Fitting a nanobody to a response regulator

A tryptophan sits on a loop of our target, close to a helical stretch that mixes greasy and charged side chains. These form part of the site we examine on a DNA-binding NtrC family response regulator from an unclassified Rhodanobacter.

Target sequence: MANLAILIVEDQPDVRDSIERMVEQWPHVDVHSAEGFLSAAISINAMQRLDLLLSDLYFPDEMNGIDIADLAVRTHAEVAIVLFSADRQADIEGMREDYEFMQKPFNQEQLTVHVDNAFSKLRTSAEWLLGLSARDDFSLH

Starting nanobody: EVQLVESGGGLVQAGESLRLSCAASGSITHIGIAGWYRQPPGKQREGVAAIDIDGDTAYAESVKGRFAISKANAKNTVYLQMNSLRPEDTAVYYCKVIFLRFDYWGQGTQVTVSS

Co-folded model of the target and the binder:
């Protein structure tokens, strides 16, 4: 199995390092990081495969994590998206249903659950796993 | 290194119950998507039960109402409760866990149901 290619986008170095340490505990990961929209865009366009984007929603430069996620999805067909913020999910405009949200602060267990949710949005129901359903995977587009 | 270990199989009489367990170890710290599959003697492996990240379940028609899949994340374990067992439930039972997009399989446990 190929390693999971992960991009973490966070402008605060200590927060970025903390997320990197959490993710590096998972098996079979290749971890990349960026500090804002421009460096994230460079990474997204340079990587052969991006499996998971973990991005802050807000940056000082007026770009936000939704724009980064939209770029990632347009560039990599099967990328899972997890966005995070101190704000509550209900207060966030422009959030797509297929993007997973995580409220700060979070621990390793919470990160893992939300990432599994994001991958599940790309996959199908329990019925599809058994070959019992022709349910479309429309969360993958 | 990740490993799934099934247990709880054995020989039982028709009408009895068994509970299978599938314990994940190593780097698997969360069970989101999991399933049980079985291979009857001389037949292809077939799906039995599955549970997804939202806790929704699905079952093969032949086991609906008799079998129940569950998970306990505190124990990193998937279960299959098998009630009202029949001779045709005789098979090697395998668990499958999907963790962070990767598929993991157990080695299997034998269930034999005598009449």
């Amino acid at each position: 199995m190929a390693n999971l290619a992960i991009l973490i986008v966070e402008d605060q170095p200590d927060v970025r390092d903390s997320i990197e340490r959490m993710v590096e505990q998972w098996p079979h990961v290749d971890v990349h990081s960026a500090e804002g929209f421009l460096s994230a865009a460079i990474s997204i366009n340079a990587m052969q495969r991006l499996d998971l984007l973990l991005s802050d929603l807000y940056f000082p430069d007026e770009m936000n994590g939704i724009d980064i996620a939209d770029l990632a999805v347009r560039t990599h067909a099967e990328v899972a998206i997890v966005l995070f913020s101190a704000d509550r999910q209900a207060d966030i405009e422009g959030m797509r249903e297929d993007y997973e949200f995580m409220q700060k602060p979070f621990n390793q267990e919470q990160l893992t659950v939300h990432v599994d949710n994001a991958f599940s949005k790309l996959r199908t129901s329990a019925e599809w796993l058994l070959g019992l359903s022709a349910r479309d995977d429309f969360s993958l587009h | 290194e990740v490993q799934l270990v099934e247990s709880g199989g054995g020989l039982v009489q028709a009408g009895e119950s068994l509970r299978l367990s599938c314990a994940a170890s190593g780097s698997i710290t969360h069970i989101g998507i999991a399933g049980w599959y079985r291979q009857p003697p001389g037949k292809q492996r077939e799906g039995v039960a599955a549970i997804d990240i939202d806790g929704d379940t699905a079952y093969a028609e032949s086991v609906k109402g008799r079998f129940a899949i569950s998970k306990a994340n505190a124990k990193n374990t998937v279960y299959l409760q098998m009630n009202s067992l029949r001779p045709e439930d005789t098979a090697v039972y395998y668990c499958k866990v999907i963790f962070l997009r990767f598929d993991y399989w157990g080695q299997g446990t034998q269930v034999t149901v005598s009449s």

Every structure and every effect on binding here comes from computation, not from the bench. Numbering runs sequentially along each chain, without an antibody scheme. Substitutions are always in the binder, and each design is compared with the incumbent, the best so far.

Problem. With Ser27→Gly, would the binder be predicted to hold the target more firmly?

Solution. No, about as firmly. In CDR1, serine rests against the target's Pro27, while glycine makes no lasting contact. That touch seems dispensable, and the starting design stays.

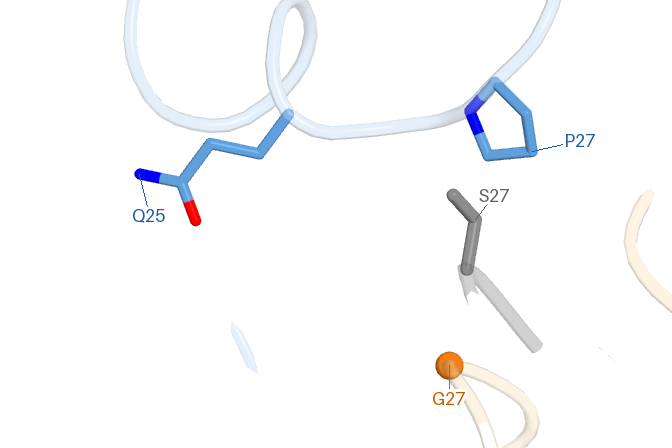
Ser27→Gly near the target's Gln25 and Pro27, with the old side chain gray, the new one orange and target residues blue. Each close-up shows one of several predicted models, with close polar atoms joined by dashes; the discussion ignores those that don't recur across predictions.

Problem. Where does Ile51→Ser belong: predicted stronger, weaker or unchanged?

Solution. Unchanged. This CDR2 position only grazes the target, at Ala126 before and Leu129 after. The binder's Arg101 loses a backbone hydrogen bond to the target's Arg123 at no evident cost. The incumbent stays.

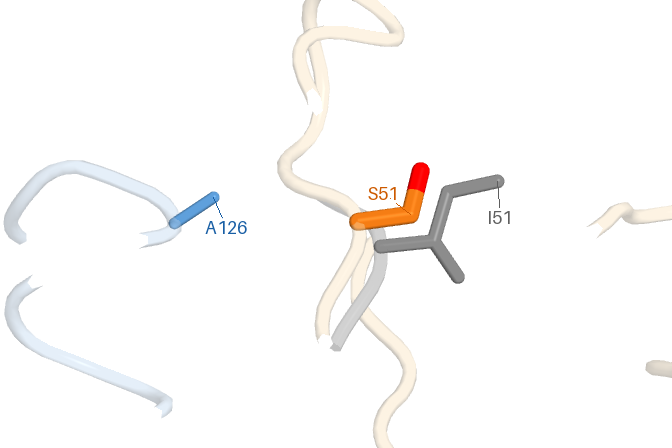
Ile51→Ser beside the target's Ala126.

Problem. Does Ile33→Asp/Thr57→Val leave predicted binding unchanged?

Solution. No, it goes up, and both substitutions are carried forward. Ile33 in CDR1 lies against the target's Ser120 and Leu129; aspartate keeps the leucine contact and hydrogen-bonds to the serine. Position 57 skims the target's Ala126 either way. The pose shifts, and the binder's His30 gains a hydrogen bond to the target's Asp116. Better polar pairing is plausible, though neither substitution is tested alone.

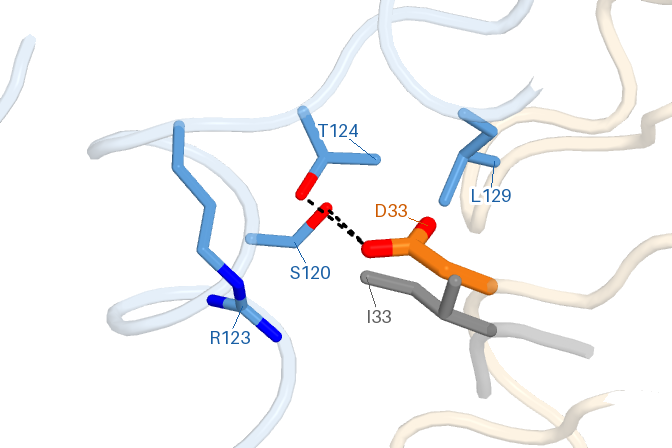
Ile33→Asp among the target's Ser120, Arg123, Thr124 and Leu129.

Problem. Is the Phe99→Tyr/Leu100→Asp variant modelled to bind more tightly than the incumbent?

Solution. No, far more weakly, and no reliable placement emerges. In the incumbent's CDR3, Phe99 meets the target's Thr112, and Leu100 nestles among its Leu4, Trp26, Val115, Asp116 and Phe119. Putting a carboxylate in that largely greasy pocket, beside another acid, is probably costly. Tyrosine's share is unknown.

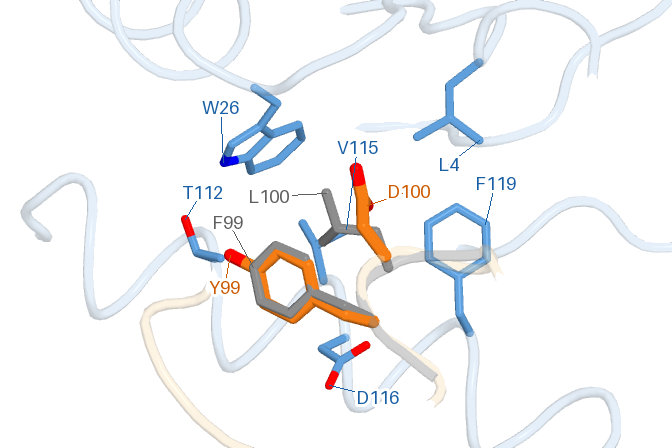
Phe99→Tyr/Leu100→Asp laid onto the earlier pose, with the target's Trp26, Thr112, Val115, Asp116 and Phe119.

Problem. Assume Ile98→Leu/Phe99→Ile. Is binding predicted to drop?

Solution. Yes, steeply, again without a trustworthy pose. Ile98 only brushes the target, and Phe99 leans on the target's Thr112, so contacts explain little. Both replacements remain hydrophobic; perhaps CDR3 depends on side-chain shape here.

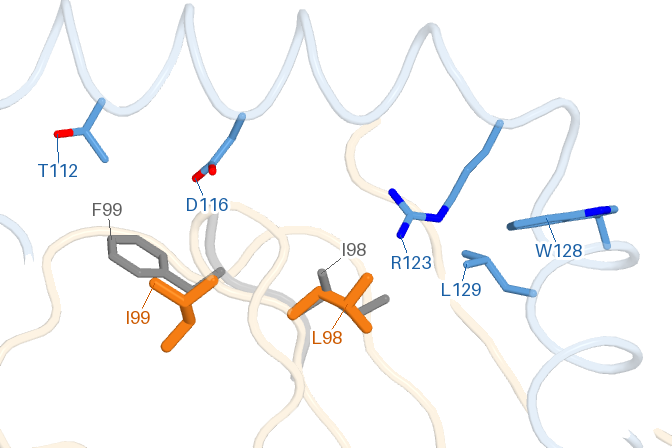
Ile98→Leu/Phe99→Ile near the target's Thr112, Asp116, Arg123 and Leu129.

Problem. Does Arg101→Asp make a better or a worse predicted binder?

Solution. A better one, and it becomes the incumbent. The CDR3 arginine forms salt bridges with the target's Asp51 and Glu78. Aspartate gives those up, stays against the target's Phe119 and pairs with its Arg123. The binder's Asp52 also gains a hydrogen bond to the backbone of the target's Ala126. Complementing Arg123 apparently serves better than reaching for the acids.

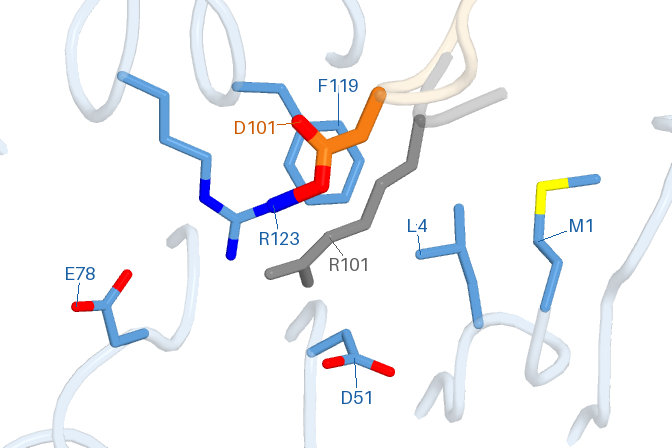
Arg101→Asp with the target's Asp51, Glu78, Phe119 and Arg123.

Problem. Would Ile53→Asn give a firmer predicted hold?

Solution. No, much the same. The CDR2 isoleucine touches the target's Asp116, Asn117 and Ser120. Asparagine keeps the latter two and hydrogen-bonds to Asn117, perhaps only repaying the cost of shedding its water. Isoleucine stays.

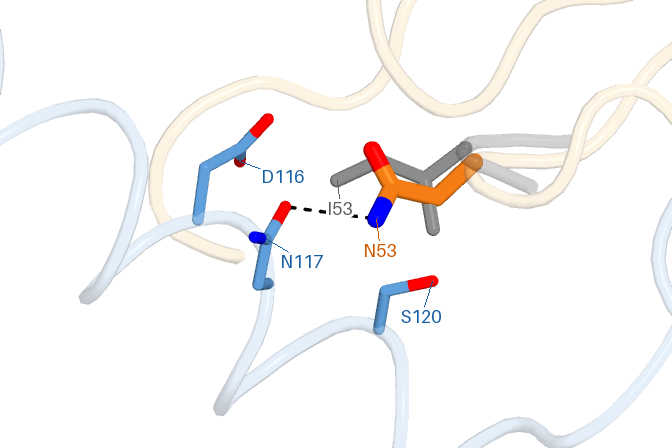
Ile53→Asn beside the target's Asp116, Asn117 and Ser120.

Problem. Which bin takes Asp54→Asn: stronger, weaker or no change in predicted binding?

Solution. No change. Neither side chain at this CDR2 position engages the target steadily, so the charge seems to matter little. Aspartate stays.

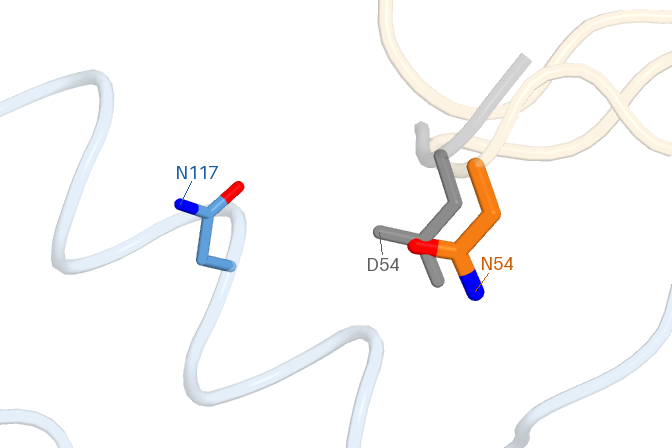
Asp54→Asn near the target's Asn117.

Problem. Does computed binding stay put under Gly32→Asn/Asp103→Glu?

Solution. No, it rises, and this is the new incumbent. Glycine in CDR1 hardly reaches the target's Asp116, whereas asparagine hydrogen-bonds to both Asp116 and Asn117. In CDR3, position 103 goes from no stable contact to grazing the target's Asp136 and Asp137. The amide looks the likelier contributor, but the two arrive together.

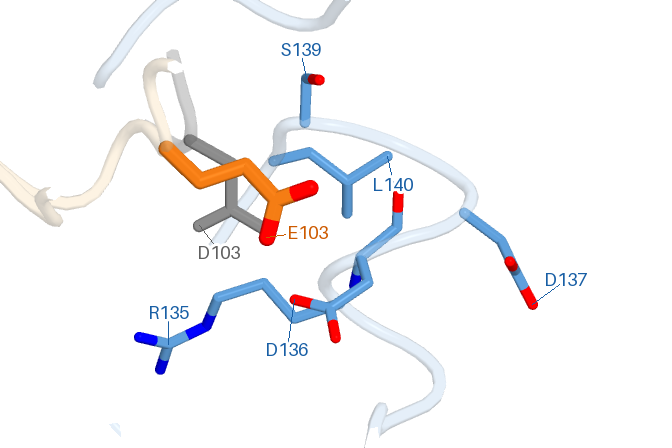
Asp103→Glu near the target's Arg135, Asp136 and Asp137.

Problem. Should we expect Asn32→Ser/Phe102→Tyr to bind more tightly than the incumbent?

Solution. No, predicted binding is weaker. The shorter serine keeps the hydrogen bond to the target's Asp116 but loses Asn117. Phe102 in CDR3 lies against the target's Met1, Leu4 and His28, and the more polar tyrosine loses Leu4. Either loss could matter.

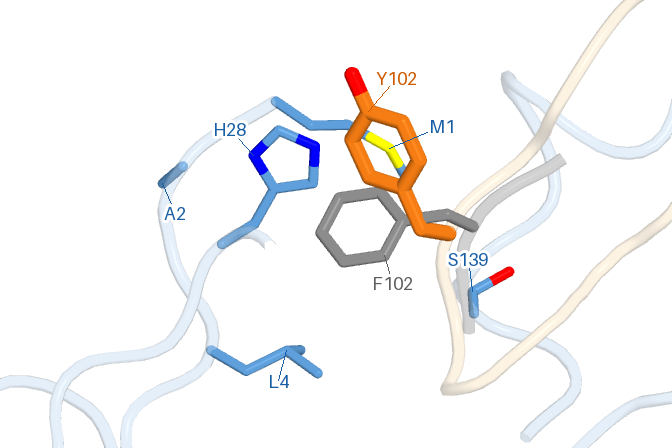
Phe102→Tyr with the target's Met1, Leu4 and His28.

Problem. Suppose we introduce Asp56→Asn/Leu100→Tyr. Does predicted binding fall?

Solution. Yes, sharply. Position 56 in CDR2 skims the target's Ala126 as before. Tyrosine keeps leucine's neighbours and adds the target's Phe119 and a backbone hydrogen bond to its Arg123, yet the binder's Asp101 loses its salt bridge to that arginine. The larger ring may unsettle the loop despite touching more.

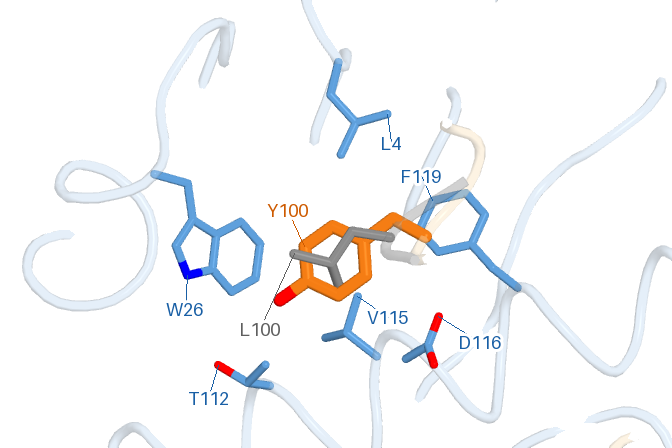
Leu100→Tyr among the target's Trp26, Val115, Asp116 and Phe119.

Problem. Is the binder predicted to be better or worse for His30→Tyr/Asp101→Arg?

Solution. Worse. Tyrosine keeps histidine's contact with the target's Val113 but drops the hydrogen bond to its Asp116. Arginine exchanges the salt bridge with the target's Arg123 for one with its Asp51. This agrees with the earlier preference for Asp101, though tyrosine may contribute.

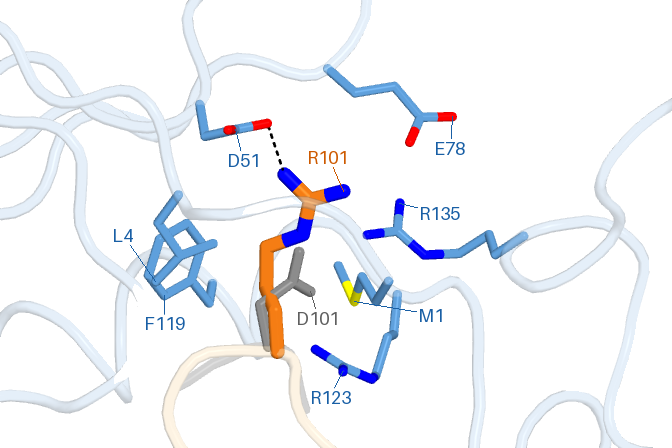
Asp101→Arg with the target's Asp51, Phe119 and Arg123.

Problem. With Asn32→Leu, would the modelled grip be firmer?

Solution. No, less firm. Leucine is similar in size and still touches the target's Asp116 and Asn117, but cannot hydrogen-bond to them. This lone substitution suggests that asparagine's polar end is what counts.

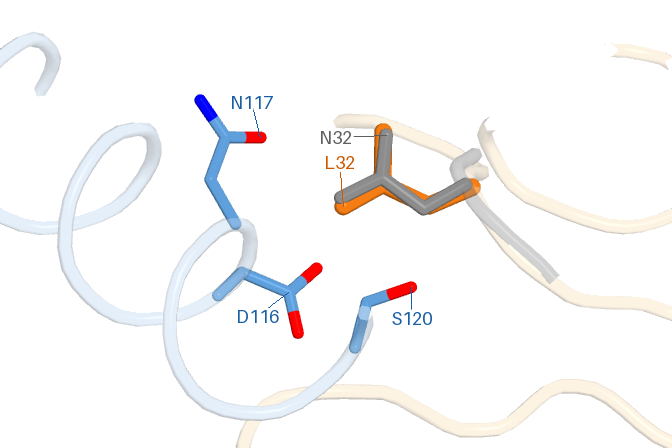
Asn32→Leu beside the target's Asp116, Asn117 and Ser120.

Problem. How would you sort Leu100→Tyr/Glu103→Asp: predicted stronger, weaker or level?

Solution. Much weaker. Asp103 loses only a faint touch on the target's Asp136 and Asp137. Tyrosine again reaches the target's Phe119, and again the binder's Asp101 parts from its salt bridge with the target's Arg123. The repeat with a different partner points toward tyrosine as the cause.

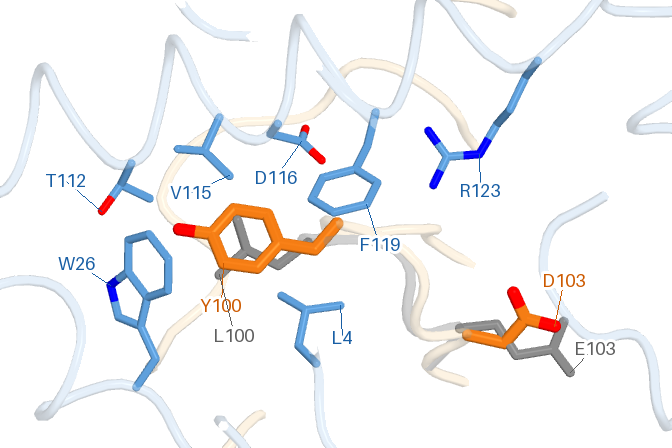
Leu100→Tyr/Glu103→Asp with the target's Trp26, Asp116, Phe119 and Arg123.

Problem. Does Ala50→Trp/Glu103→Ser leave expected binding where it is?

Solution. No, it goes down. Ala50 in CDR2 fits against the target's Ala126, Leu129 and Leu130; tryptophan meets Ser125, Trp128 and Leu129 instead. The pose moves, and the binder's framework Tyr37 trades its hydrogen bond to the backbone of the target's Leu129 for one to Trp128. Position 103 remains marginal, so crowding at 50 is the likelier explanation.

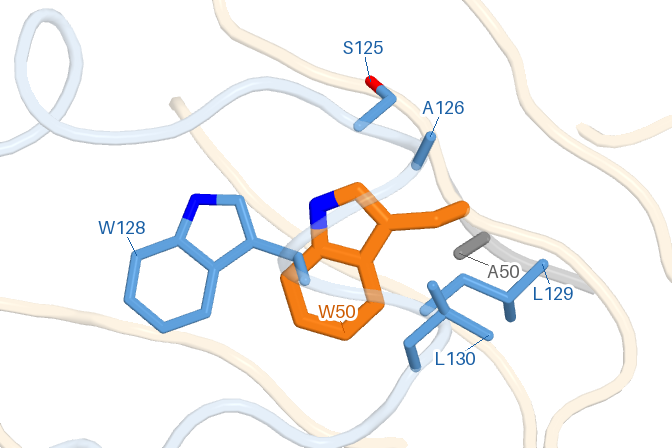
Ala50→Trp with the target's Ser125, Ala126, Trp128, Leu129 and Leu130.

Problem. Is Asp52→Phe/Asp101→Asn computed to bind more tightly than the incumbent?

Solution. No, far more weakly. Phenylalanine in CDR2 abandons the hydrogen bond to the backbone of the target's Ala126 and settles on its Leu129. Neutral Asn101 offers the target's Arg123 a hydrogen bond in place of a salt bridge. The pose shifts, and we cannot divide the loss between them.

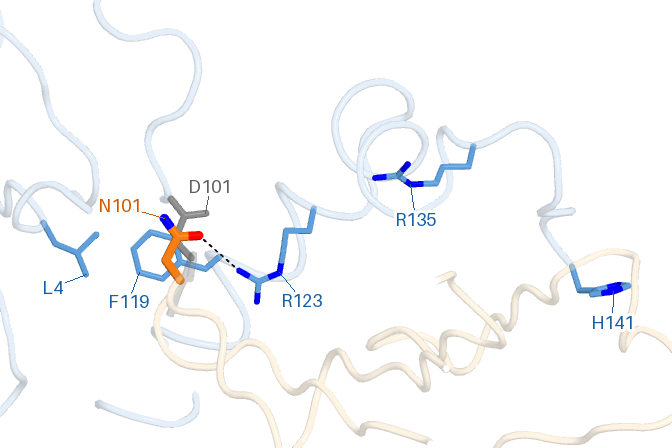
Asp101→Asn near the target's Phe119, Arg123 and His141.

Problem. Assume Ile53→Leu/Leu100→Asn. Is a drop in binding predicted?

Solution. Yes, a large one. Position 53 keeps the target's Ser120 but loses its Asn117 and Lys121. Asn100 retains the backbone hydrogen bond to the target's Asp116 while giving up leucine's fit against Trp26, Thr112 and Val115. Losing that nonpolar contact probably hurts most.

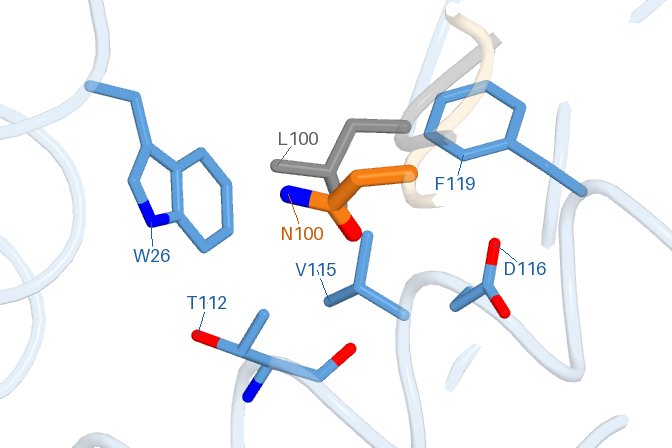
Leu100→Asn with the target's Trp26, Thr112, Val115 and Asp116.

The best design overall carries Gly32→Asn/Ile33→Asp/Thr57→Val/Arg101→Asp/Asp103→Glu. It is predicted to bind far better than the start, with a confidently modelled interface.

Final sequence: EVQLVESGGGLVQAGESLRLSCAASGSITHINDAGWYRQPPGKQREGVAAIDIDGDVAYAESVKGRFAISKANAKNTVYLQMNSLRPEDTAVYYCKVIFLDFEYWGQGTQVTVSS

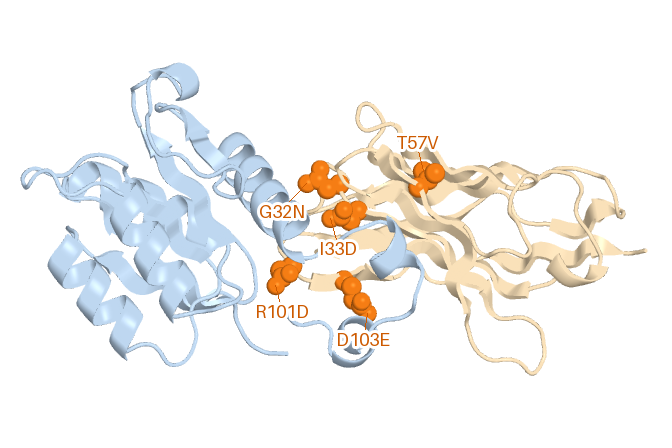
The whole final complex, with the target pale blue, the binder pale orange and side chains that differ from the start as orange spheres.

What does this target want? In CDR3, the predictions favor a medium-sized nonpolar side chain at 100, against the target's Trp26 and Val115, and an acid at 101 facing its Arg123. They favor keeping Ile98, Phe99 and Phe102 around these. In CDR1, they favor hydrogen bonders: His30 and Asn32 toward the target's Asp116, with Asn32 also reaching Asn117, and Asp33 toward its Ser120 and Thr124. Along the target's Ala126 to Leu130, they favor the binder's small Ala50, with Asp52 and Tyr37 bonding to the backbone.

Binder positions 27, 51 and 54 appear tolerant. The predictions discourage leucine at 32 and arginine at 101, each compared alone. On the evidence of paired substitutions, they also discourage bulky rings at 50 and 52, and a charged, polar or larger replacement for Leu100.